User: A phenylalanine sits amid the loops of this site on the target, a putative integron gene cassette protein from an uncultured bacterium.

The target sequence: MINTAMDLEALILQELRYFDSEDQRRAFLAARTSPAEVIQSCSWGAPDDRHACIVIARDARCQIVWCPTGFGPSFPWSVQEIGETDLGMDCDWDAYLYEAFVSSTLWSGGLPEGFIRMVRGERASGAV

The starting 88-residue minibinder: SKLKKLTLEEVVEKIVDLIEDLLENGDLEDEVADQLKSYKKQAEEAAAEGSKEKLKKLIYKIGQNADSNNTALIILAKSANEWGRRLK

In silico complex, binder last:
């Protein structure tokens, strides 16, 4: 029987396949923390909305969370400032862990070309 | 560095323009096209009323409803989130 924590770790391993380089993977893994649940509100939603967000990586300034109920199930990844208690729409919500990671202070290498295409809503499959 | 903030009207314009592009260029099922038209109307209403709160609630709804396997809805949700975080 697989619990939610084991399912999330499996998802993270799958998501690492989409990173551009081993340097990116190493930087992410070095920032990994033990999954920790935080309950956050959403000021853009109903006043009593509460969402279980799982912190999976952090540095001194930011953290990456997983929350499939936050912005929407297709965009479960977000970068937040440390200590954030409100999911709000002030945070980026991303479809892929890679997007959250490369846009965060966890990664110092800048935004890669693939990220630009994802913001436009298409992966580079040969289509424009 | 700081992200340049966008006014309510600028965010609505970007959302409406993207919806129009998706409706024009997409091979969309009727239900998806109707949803996009409804979002466009709601964005225009938020601008007409000067209501940032209505726009924020619309963007939240767009994200919540982008759990379909439809590329157009996902494109809109990602872009709306990007522009919404710059509102003010």
């Amino acid at each position: 029987m697989i619990n939610t924590a084991m399912d999330l770790e499996a998802l993270i391993l799958q998501e690492l396949r989409y990173f551009d380089s081993e340097d990116q993977r190493r930087a992410f893994l070095a920032a990994r923390t033990s999954p920790a649940e935080v309950i956050q509100s959403c000021s853009w939603g109903a006043p009593d909305d509460r969402h279980a967000c799982i912190v999976i990586a952090r540095d001194a300034r930011c953290q990456i969370v997983w929350c499939p109920t936050g912005f929407g199930p297709s965009f479960p990844w977000s970068v937040q400032e440390i200590g954030e208690t409100d999911l709000g729409m002030d945070c980026d919500w991303d479809a892929y862990l890679y997007e959250a990671f490369v846009s965060s202070t966890l990664w110092s290498g800048g935004l890669p070309e693939g990220f630009i295409r994802m913001v436009r809503g298409e992966r580079a499959s040969g289509a424009v | 560095s700081k992200l340049k903030k966008l006014t309510l009207e600028e965010v609505v314009e970007k959302i409406v323009d993207l919806i129009e592009d998706l409706l024009e260029n997409g091979d969309l099922e009727d239900e998806v096209a109707d949803q996009l038209k409804s979002y466009k109307k709601q964005a225009e209403e938020a601008a007409a009323e000067g209501s940032k709160e209505k726009l924020k609630k619309l963007i939240y709804k767009i994200g919540q409803n982008a759990d379909s396997n439809n590329t157009a809805l996902i494109i809109l949700a990602k872009s709306a989130n990007e522009w919404g975080r710059r509102l003010k």

How do they meet?

Expert: All structures and binding changes here are computed, and none is confirmed by measurement. That phenylalanine is target Phe71. The binder's third helix lies against target Trp44 and hydrogen-bonds to the backbone around Phe71. Its fourth helix covers target Phe71 and Phe75 and forms salt bridges with target Asp92 and Asp94.

User: What happens in the binder's fourth helix with lysine in place of Ala77, arginine in place of Lys78, aspartate in place of Glu82 and leucine in place of Arg85?

Expert: The modelled interface deteriorates sharply, with no reliable pose. Lysine may crowd target Phe71 and Phe75 where alanine fits, and leucine cannot keep the salt bridge to target Asp92, but neither effect is isolated.

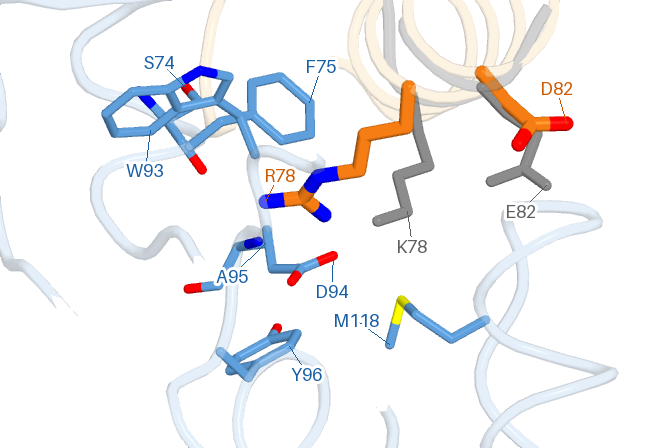
Arginine in place of Lys78 and aspartate in place of Glu82 are overlaid on the earlier pose, with old side chains gray, new ones orange and target residues, including Phe75 and Asp94, blue. In every panel, a dashed line is a polar contact in that particular model; the text follows the consensus of the predictions, so the two can differ.

User: And serine in place of Lys57, glutamate in place of Ala66, valine in place of Ile74 and leucine in place of Lys78?

Expert: The modelled interface deteriorates greatly, leaving the binder's placement uncertain. In the starting design, still the reference, binder Ile74 and Lys78 rest on target Phe75, and binder Ala66 hydrogen-bonds through its backbone to target Ser74. Any of these contacts could suffer.

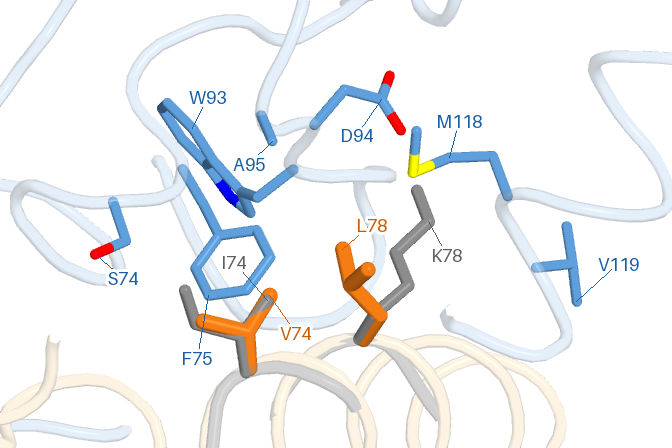
Leucine in place of Lys78 and valine in place of Ile74 are overlaid on the earlier pose near target Phe75.

User: What about glutamine in place of Asn81, in the fourth helix?

Expert: The modelled interface improves, and this variant becomes the reference. Glutamine keeps the contact with target Phe71 and the hydrogen bond to the Trp93 backbone, trading the bond to target Cys91 for packing against Asp92 and Trp93. Its extra methylene probably fills the space better. Binder Tyr60 also gains a bond to the target's Gly70 backbone.

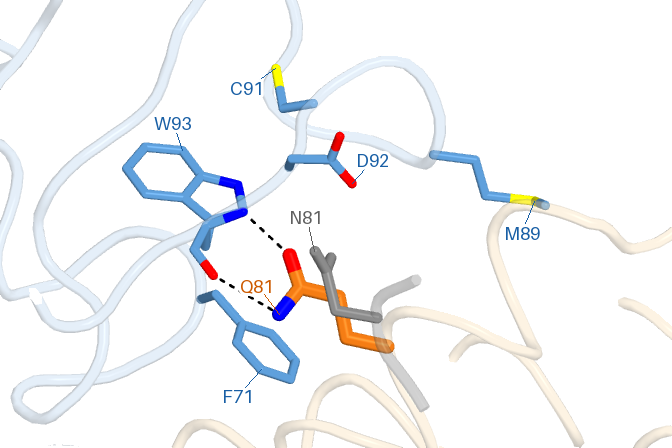
Glutamine in place of Asn81 appears with target Phe71, Asp92 and Trp93.

User: Phenylalanine in place of Lys57, in the third helix?

Expert: The modelled interface deteriorates. Lysine only grazes target Trp44 and Gly45, whereas the ring rests on Gly45. Binder Tyr60 switches its hydrogen bond from target Gly70 to Asp49, possibly a poorer arrangement.

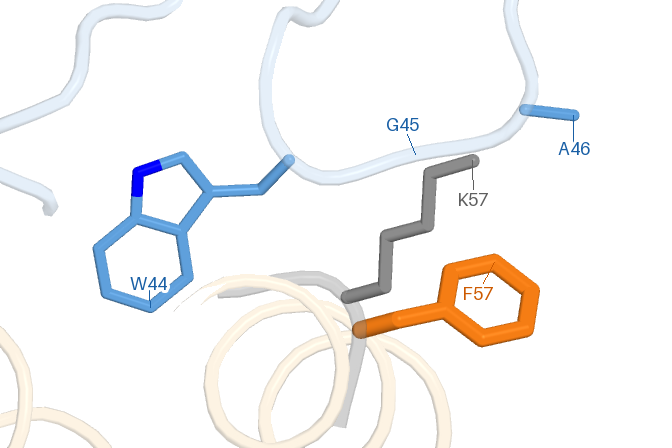
Phenylalanine in place of Lys57 appears with target Trp44 and Gly45.

User: Leucine in place of both Gly63 and Arg85?

Expert: There is a large deterioration in the modelled interface. Binder Leu63 presses on target Phe71 and Phe75 where glycine makes little contact, the pose shifts, and binder Gln64 loses hydrogen bonds to target Thr69 and Phe71. Binder Leu85 still touches target Asp92, without the salt bridge. Either mutation could be responsible.

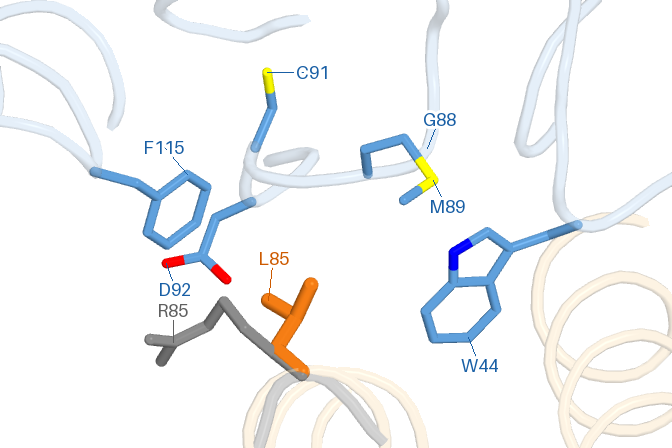
Leucine in place of Arg85 appears near target Asp92, with the old binder overlaid on the new pose.

User: How about glutamate in place of Ala77, arginine in place of Lys78, glutamine in place of Glu82 and histidine in place of Leu87?

Expert: The modelled interface deteriorates severely, and no dependable pose emerges. Burying a charge where alanine meets target Phe71 and Phe75 is a plausible cause, though the other mutations may contribute.

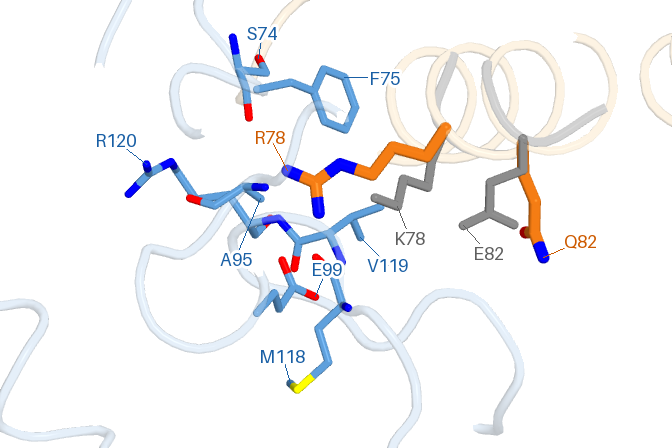
Arginine in place of Lys78 and glutamine in place of Glu82 are overlaid on the earlier pose near target Phe75 and Val119.

User: Glutamate in place of Ala66 and methionine in place of Leu87, both in loops?

Expert: This pair makes the modelled interface deteriorate sharply, with no clear placement. In the reference, binder Ala66 bonds to target Ser74 while binder Leu87 has no lasting contact, so suspicion leans toward position 66.

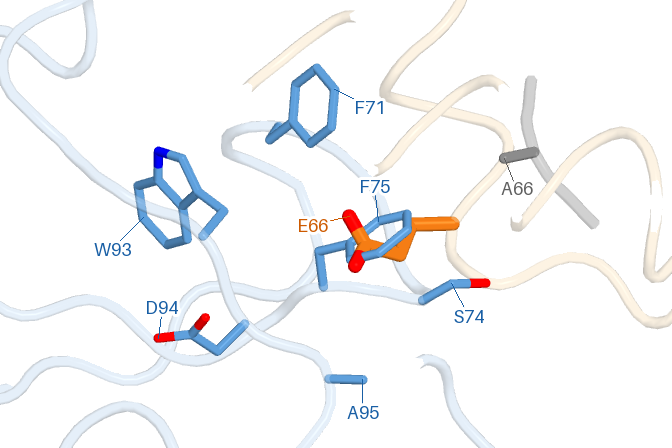
Glutamate in place of Ala66 is overlaid on the earlier pose near target Ser74 and Phe75.

User: And isoleucine in place of Ala66 with arginine in place of Leu87?

Expert: Again the modelled interface deteriorates greatly and the pose is unresolved. Charged and hydrophobic replacements both fare badly, suggesting limited room near target Ser74, although binder position 87 changes too.

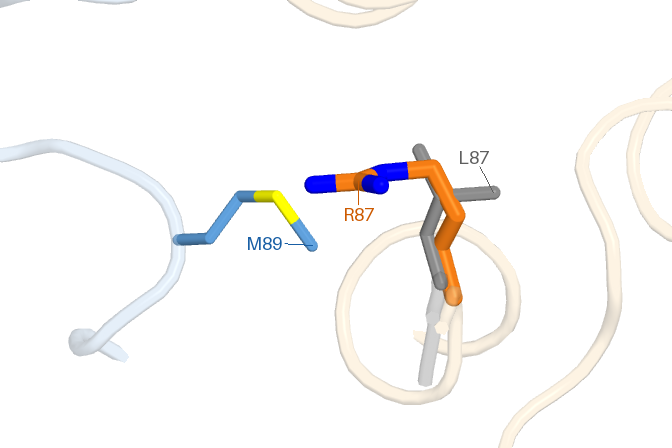
Arginine in place of Leu87 is overlaid on the earlier pose near target Met89.

User: Alanine in place of Glu82, in the fourth helix?

Expert: The modelled interface is essentially unchanged, so the reference stays. Glutamate merely brushes target Arg117 and alanine has no persistent partner, so this side chain seems to contribute little.

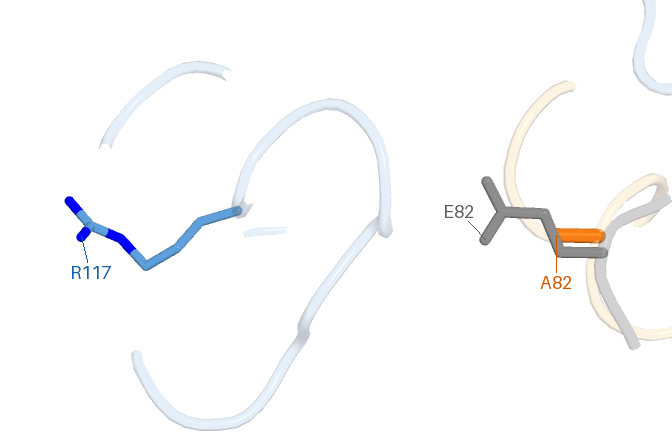
Alanine in place of Glu82 appears with target Arg117.

User: Threonine in place of Tyr60, in the third helix?

Expert: The modelled interface deteriorates. Tyrosine spans target Cys42, Trp44 and Gly45 and hydrogen-bonds to His51 and the Gly70 backbone. Threonine rests only on target Met89, presumably too short to replace the ring and its hydroxyl.

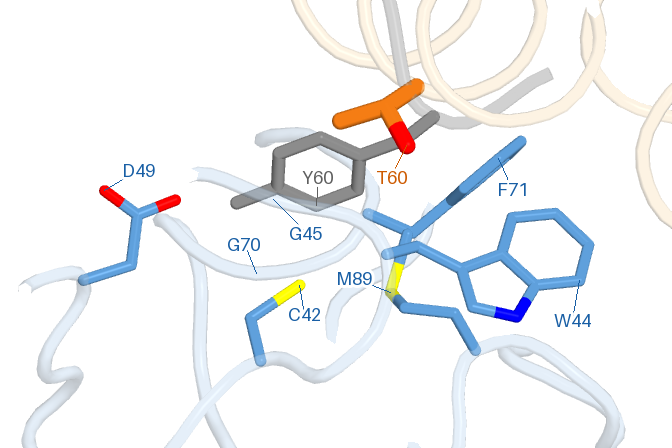
Threonine in place of Tyr60 appears with target Cys42, Trp44 and Met89.

User: What of glutamate in place of Lys41, methionine in place of Gln64, proline in place of Ser68 and leucine in place of Lys78?

Expert: Together they improve the modelled interface, and all enter the reference. Binder Met64 trades side-chain hydrogen bonds for packing on target Thr69 and Gly72, keeping its backbone bond to Phe71. Binder Leu78 stays on target Phe75 and reaches Arg120, losing lysine's bonds to target Trp93 and Asp94 but also its likely repulsion from Arg117. Binder Pro68 loses a backbone bond to target Ser74, and binder position 41 remains outside the interface. Nonpolar packing may outweigh the lost bonds, but no single mutation can take the credit.

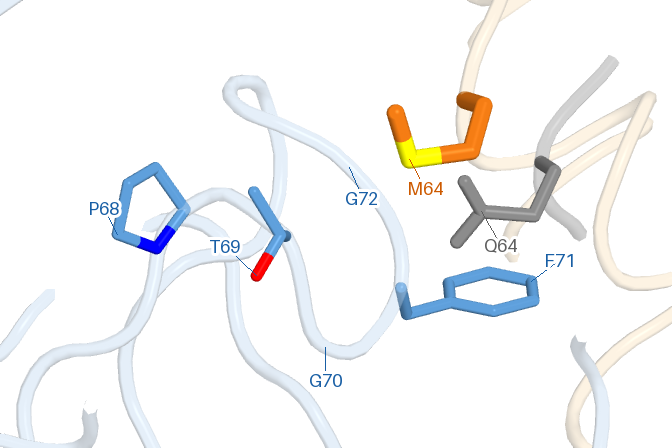
Methionine in place of Gln64 appears with target Thr69, Phe71 and Gly72.

User: Histidine in place of Gln81?

Expert: Here the modelled interface deteriorates. Histidine still meets target Phe71 and Trp93 and adds Met89, but its hydrogen bond goes to the target backbone at Cys91 instead of Trp93. Binder Tyr60 also loses packing on target Trp44 and Phe71. The rigid ring may fit less well than a flexible amide.

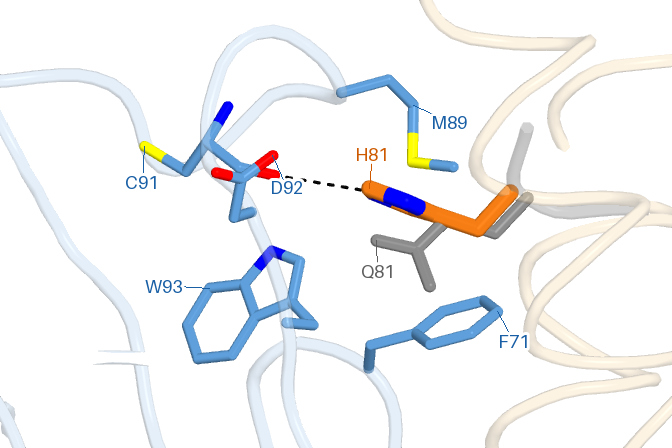
Histidine in place of Gln81 appears with target Phe71, Cys91 and Trp93.

User: Leucine in place of Ile74, methionine in place of Ala77, histidine in place of Leu78 and aspartate in place of Glu82?

Expert: The modelled interface deteriorates severely, without a trustworthy pose. Binder positions 74, 77 and 78 all cover target Phe75 in the reference, so added bulk or polarity could disrupt that patch.

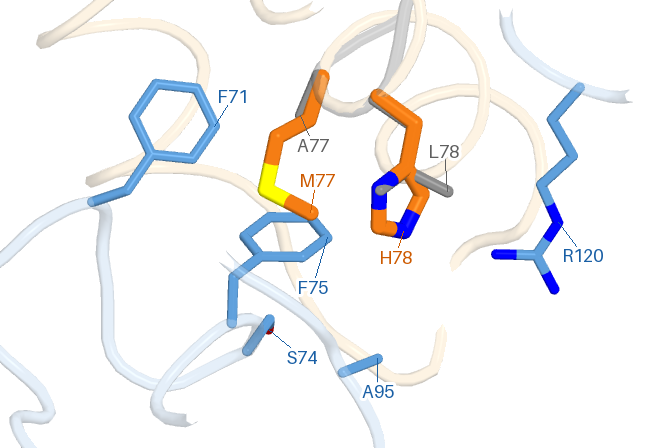
Histidine in place of Leu78 and methionine in place of Ala77 are overlaid on the earlier pose near target Phe71 and Phe75.

User: Glycine in place of Leu3 with leucine in place of Ile74?

Expert: The modelled interface improves, and both mutations join the reference. Binder Leu74 keeps target Phe75 and adds Val119. Binder Ala77 and Leu78 gain target Phe71 and Arg117 respectively, although backbone bonds to target Phe71 and Ser74 disappear. Binder position 3 makes no stable contact, so Leu74 is the likelier, though unproven, cause.

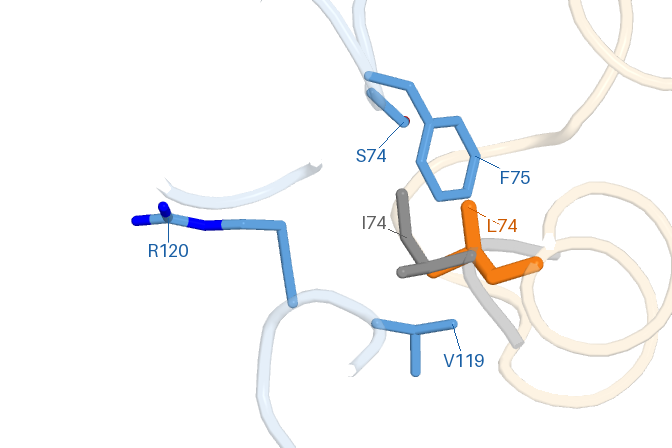
Leucine in place of Ile74 appears with target Phe75 and Val119.

User: Valine in place of Ala77, isoleucine in place of Leu78, tyrosine in place of Arg85 and phenylalanine in place of Leu87?

Expert: The modelled interface deteriorates greatly, and the binder cannot be placed reliably. Side chains branching near the backbone may fit poorly against target Phe75, and tyrosine lacks the charge to pair with target Asp92.

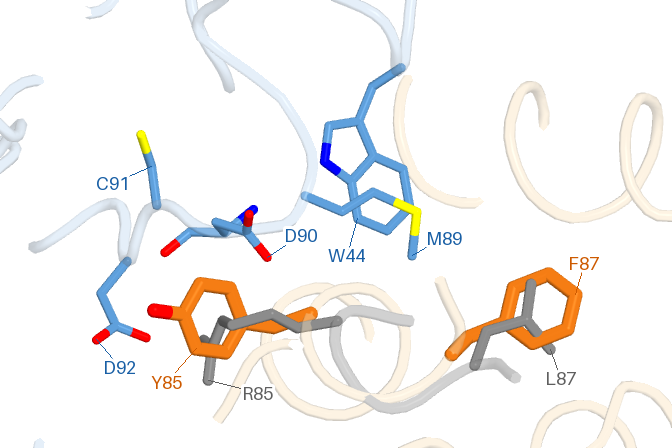
Tyrosine in place of Arg85 and phenylalanine in place of Leu87 are overlaid on the earlier pose near target Met89 and Asp92.

User: Valine in place of Gln81?

Expert: This mutation alone makes the modelled interface deteriorate sharply, leaving no convincing pose. Valine's side chain cannot hydrogen-bond to the target's Trp93 backbone and probably lacks the reach to pack as glutamine does.

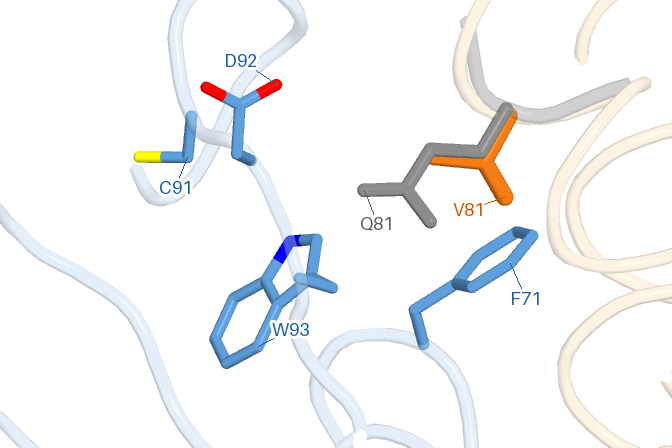
Valine in place of Gln81 is overlaid on the earlier pose near target Phe71 and Trp93.

User: Leucine in place of Ile59, in the third helix?

Expert: The modelled interface deteriorates. Isoleucine bridges target Trp44 and Phe71, while leucine only skims Phe71. Binder Ala77 and Leu78 also lose some packing, though the bond to target Ser74 returns. With size unchanged, shape appears to matter.

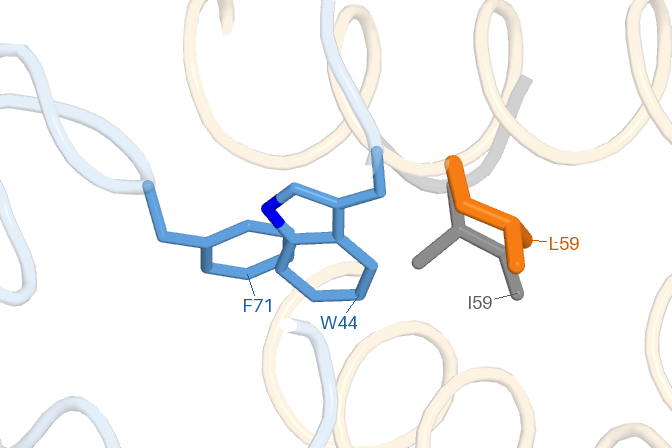
Leucine in place of Ile59 appears with target Trp44 and Phe71.

User: Leucine in place of Lys57, valine in place of Ile59, and phenylalanine in place of both Leu78 and Gln81?

Expert: A severe deterioration of the modelled interface follows, with the pose uncertain. Binder Phe81 cannot supply glutamine's hydrogen bond to target Trp93, and the new rings may crowd target Phe71 and Phe75, but these effects cannot be separated.

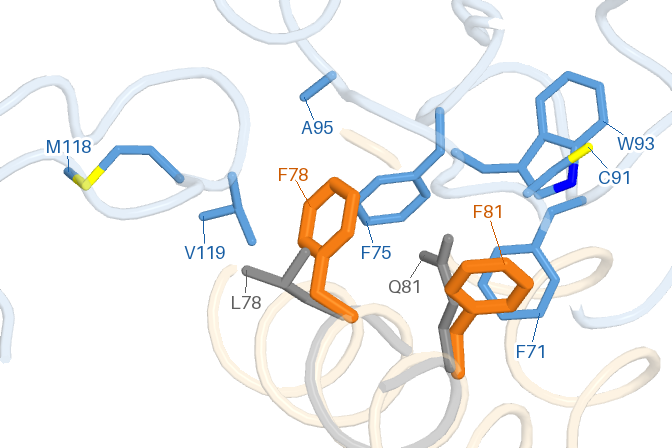
Phenylalanine in place of both Gln81 and Leu78 is overlaid on the earlier pose near target Phe71, Phe75 and Trp93.

User: Isoleucine in place of Leu74 and tryptophan in place of Gly84?

Expert: The modelled interface deteriorates. Isoleucine keeps target Phe75 but loses Val119, and tryptophan lies on target Met89 where glycine only grazes Trp44. Binder Met64 and Leu78 lose some packing, which contacts gained elsewhere apparently fail to offset.

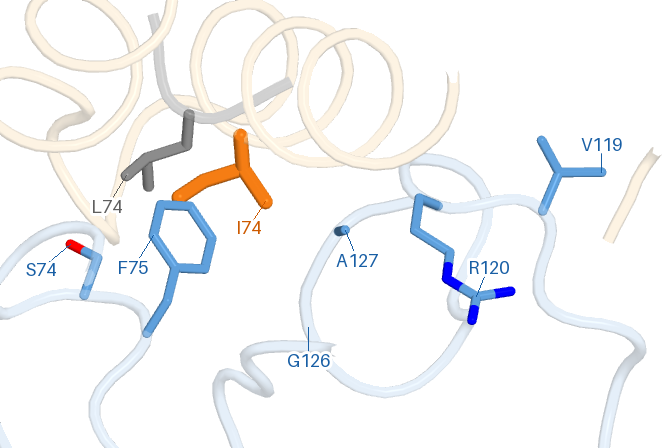
Isoleucine in place of Leu74 appears with target Phe75 and Val119.

User: Which design comes out best, and what does this target want?

Expert: The best carries Gly3, Glu41, Met64, Pro68, Leu74, Leu78 and Gln81. Its modelled interface is confidently predicted and improves greatly on the start.

Its sequence: SKGKKLTLEEVVEKIVDLIEDLLENGDLEDEVADQLKSYKEQAEEAAAEGSKEKLKKLIYKIGMNADPNNTALLILALSAQEWGRRLK

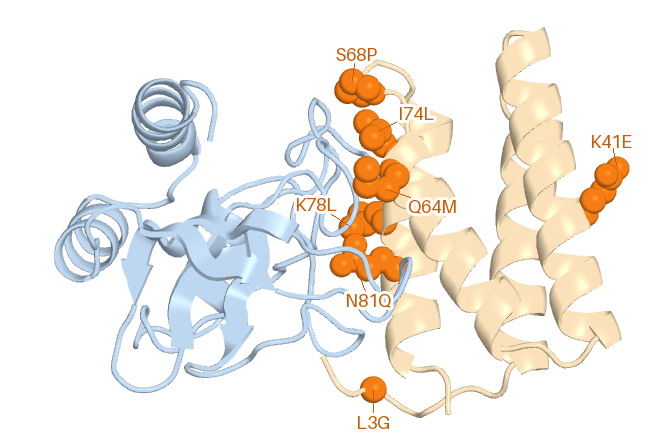
The whole final complex shows the target in pale blue and the binder in pale orange, with side chains that differ from the start as orange spheres.

The predictions favor closely fitted nonpolar packing around the target's aromatic residues. On the binder's third helix, that means Ile59 against target Trp44 and Phe71, the long aromatic Tyr60 against target Cys42, Trp44 and Gly45, and flexible Met64 along the target's Phe71 loop. On the fourth, it means Leu74 and Leu78 against target Phe75 and Val119, with a small Ala77 between them. Binder Gln81 provides an amide that reaches the target's Trp93 backbone, and binder Arg85 a positive charge for target Asp92.

The predictions most directly disfavor leucine at binder position 59, threonine at 60, phenylalanine at 57, and histidine or especially valine at 81. Enlarging binder Gly63, Ala66 or Ala77, or removing the charge of Arg85, also looks risky, though that evidence comes only from combined mutations.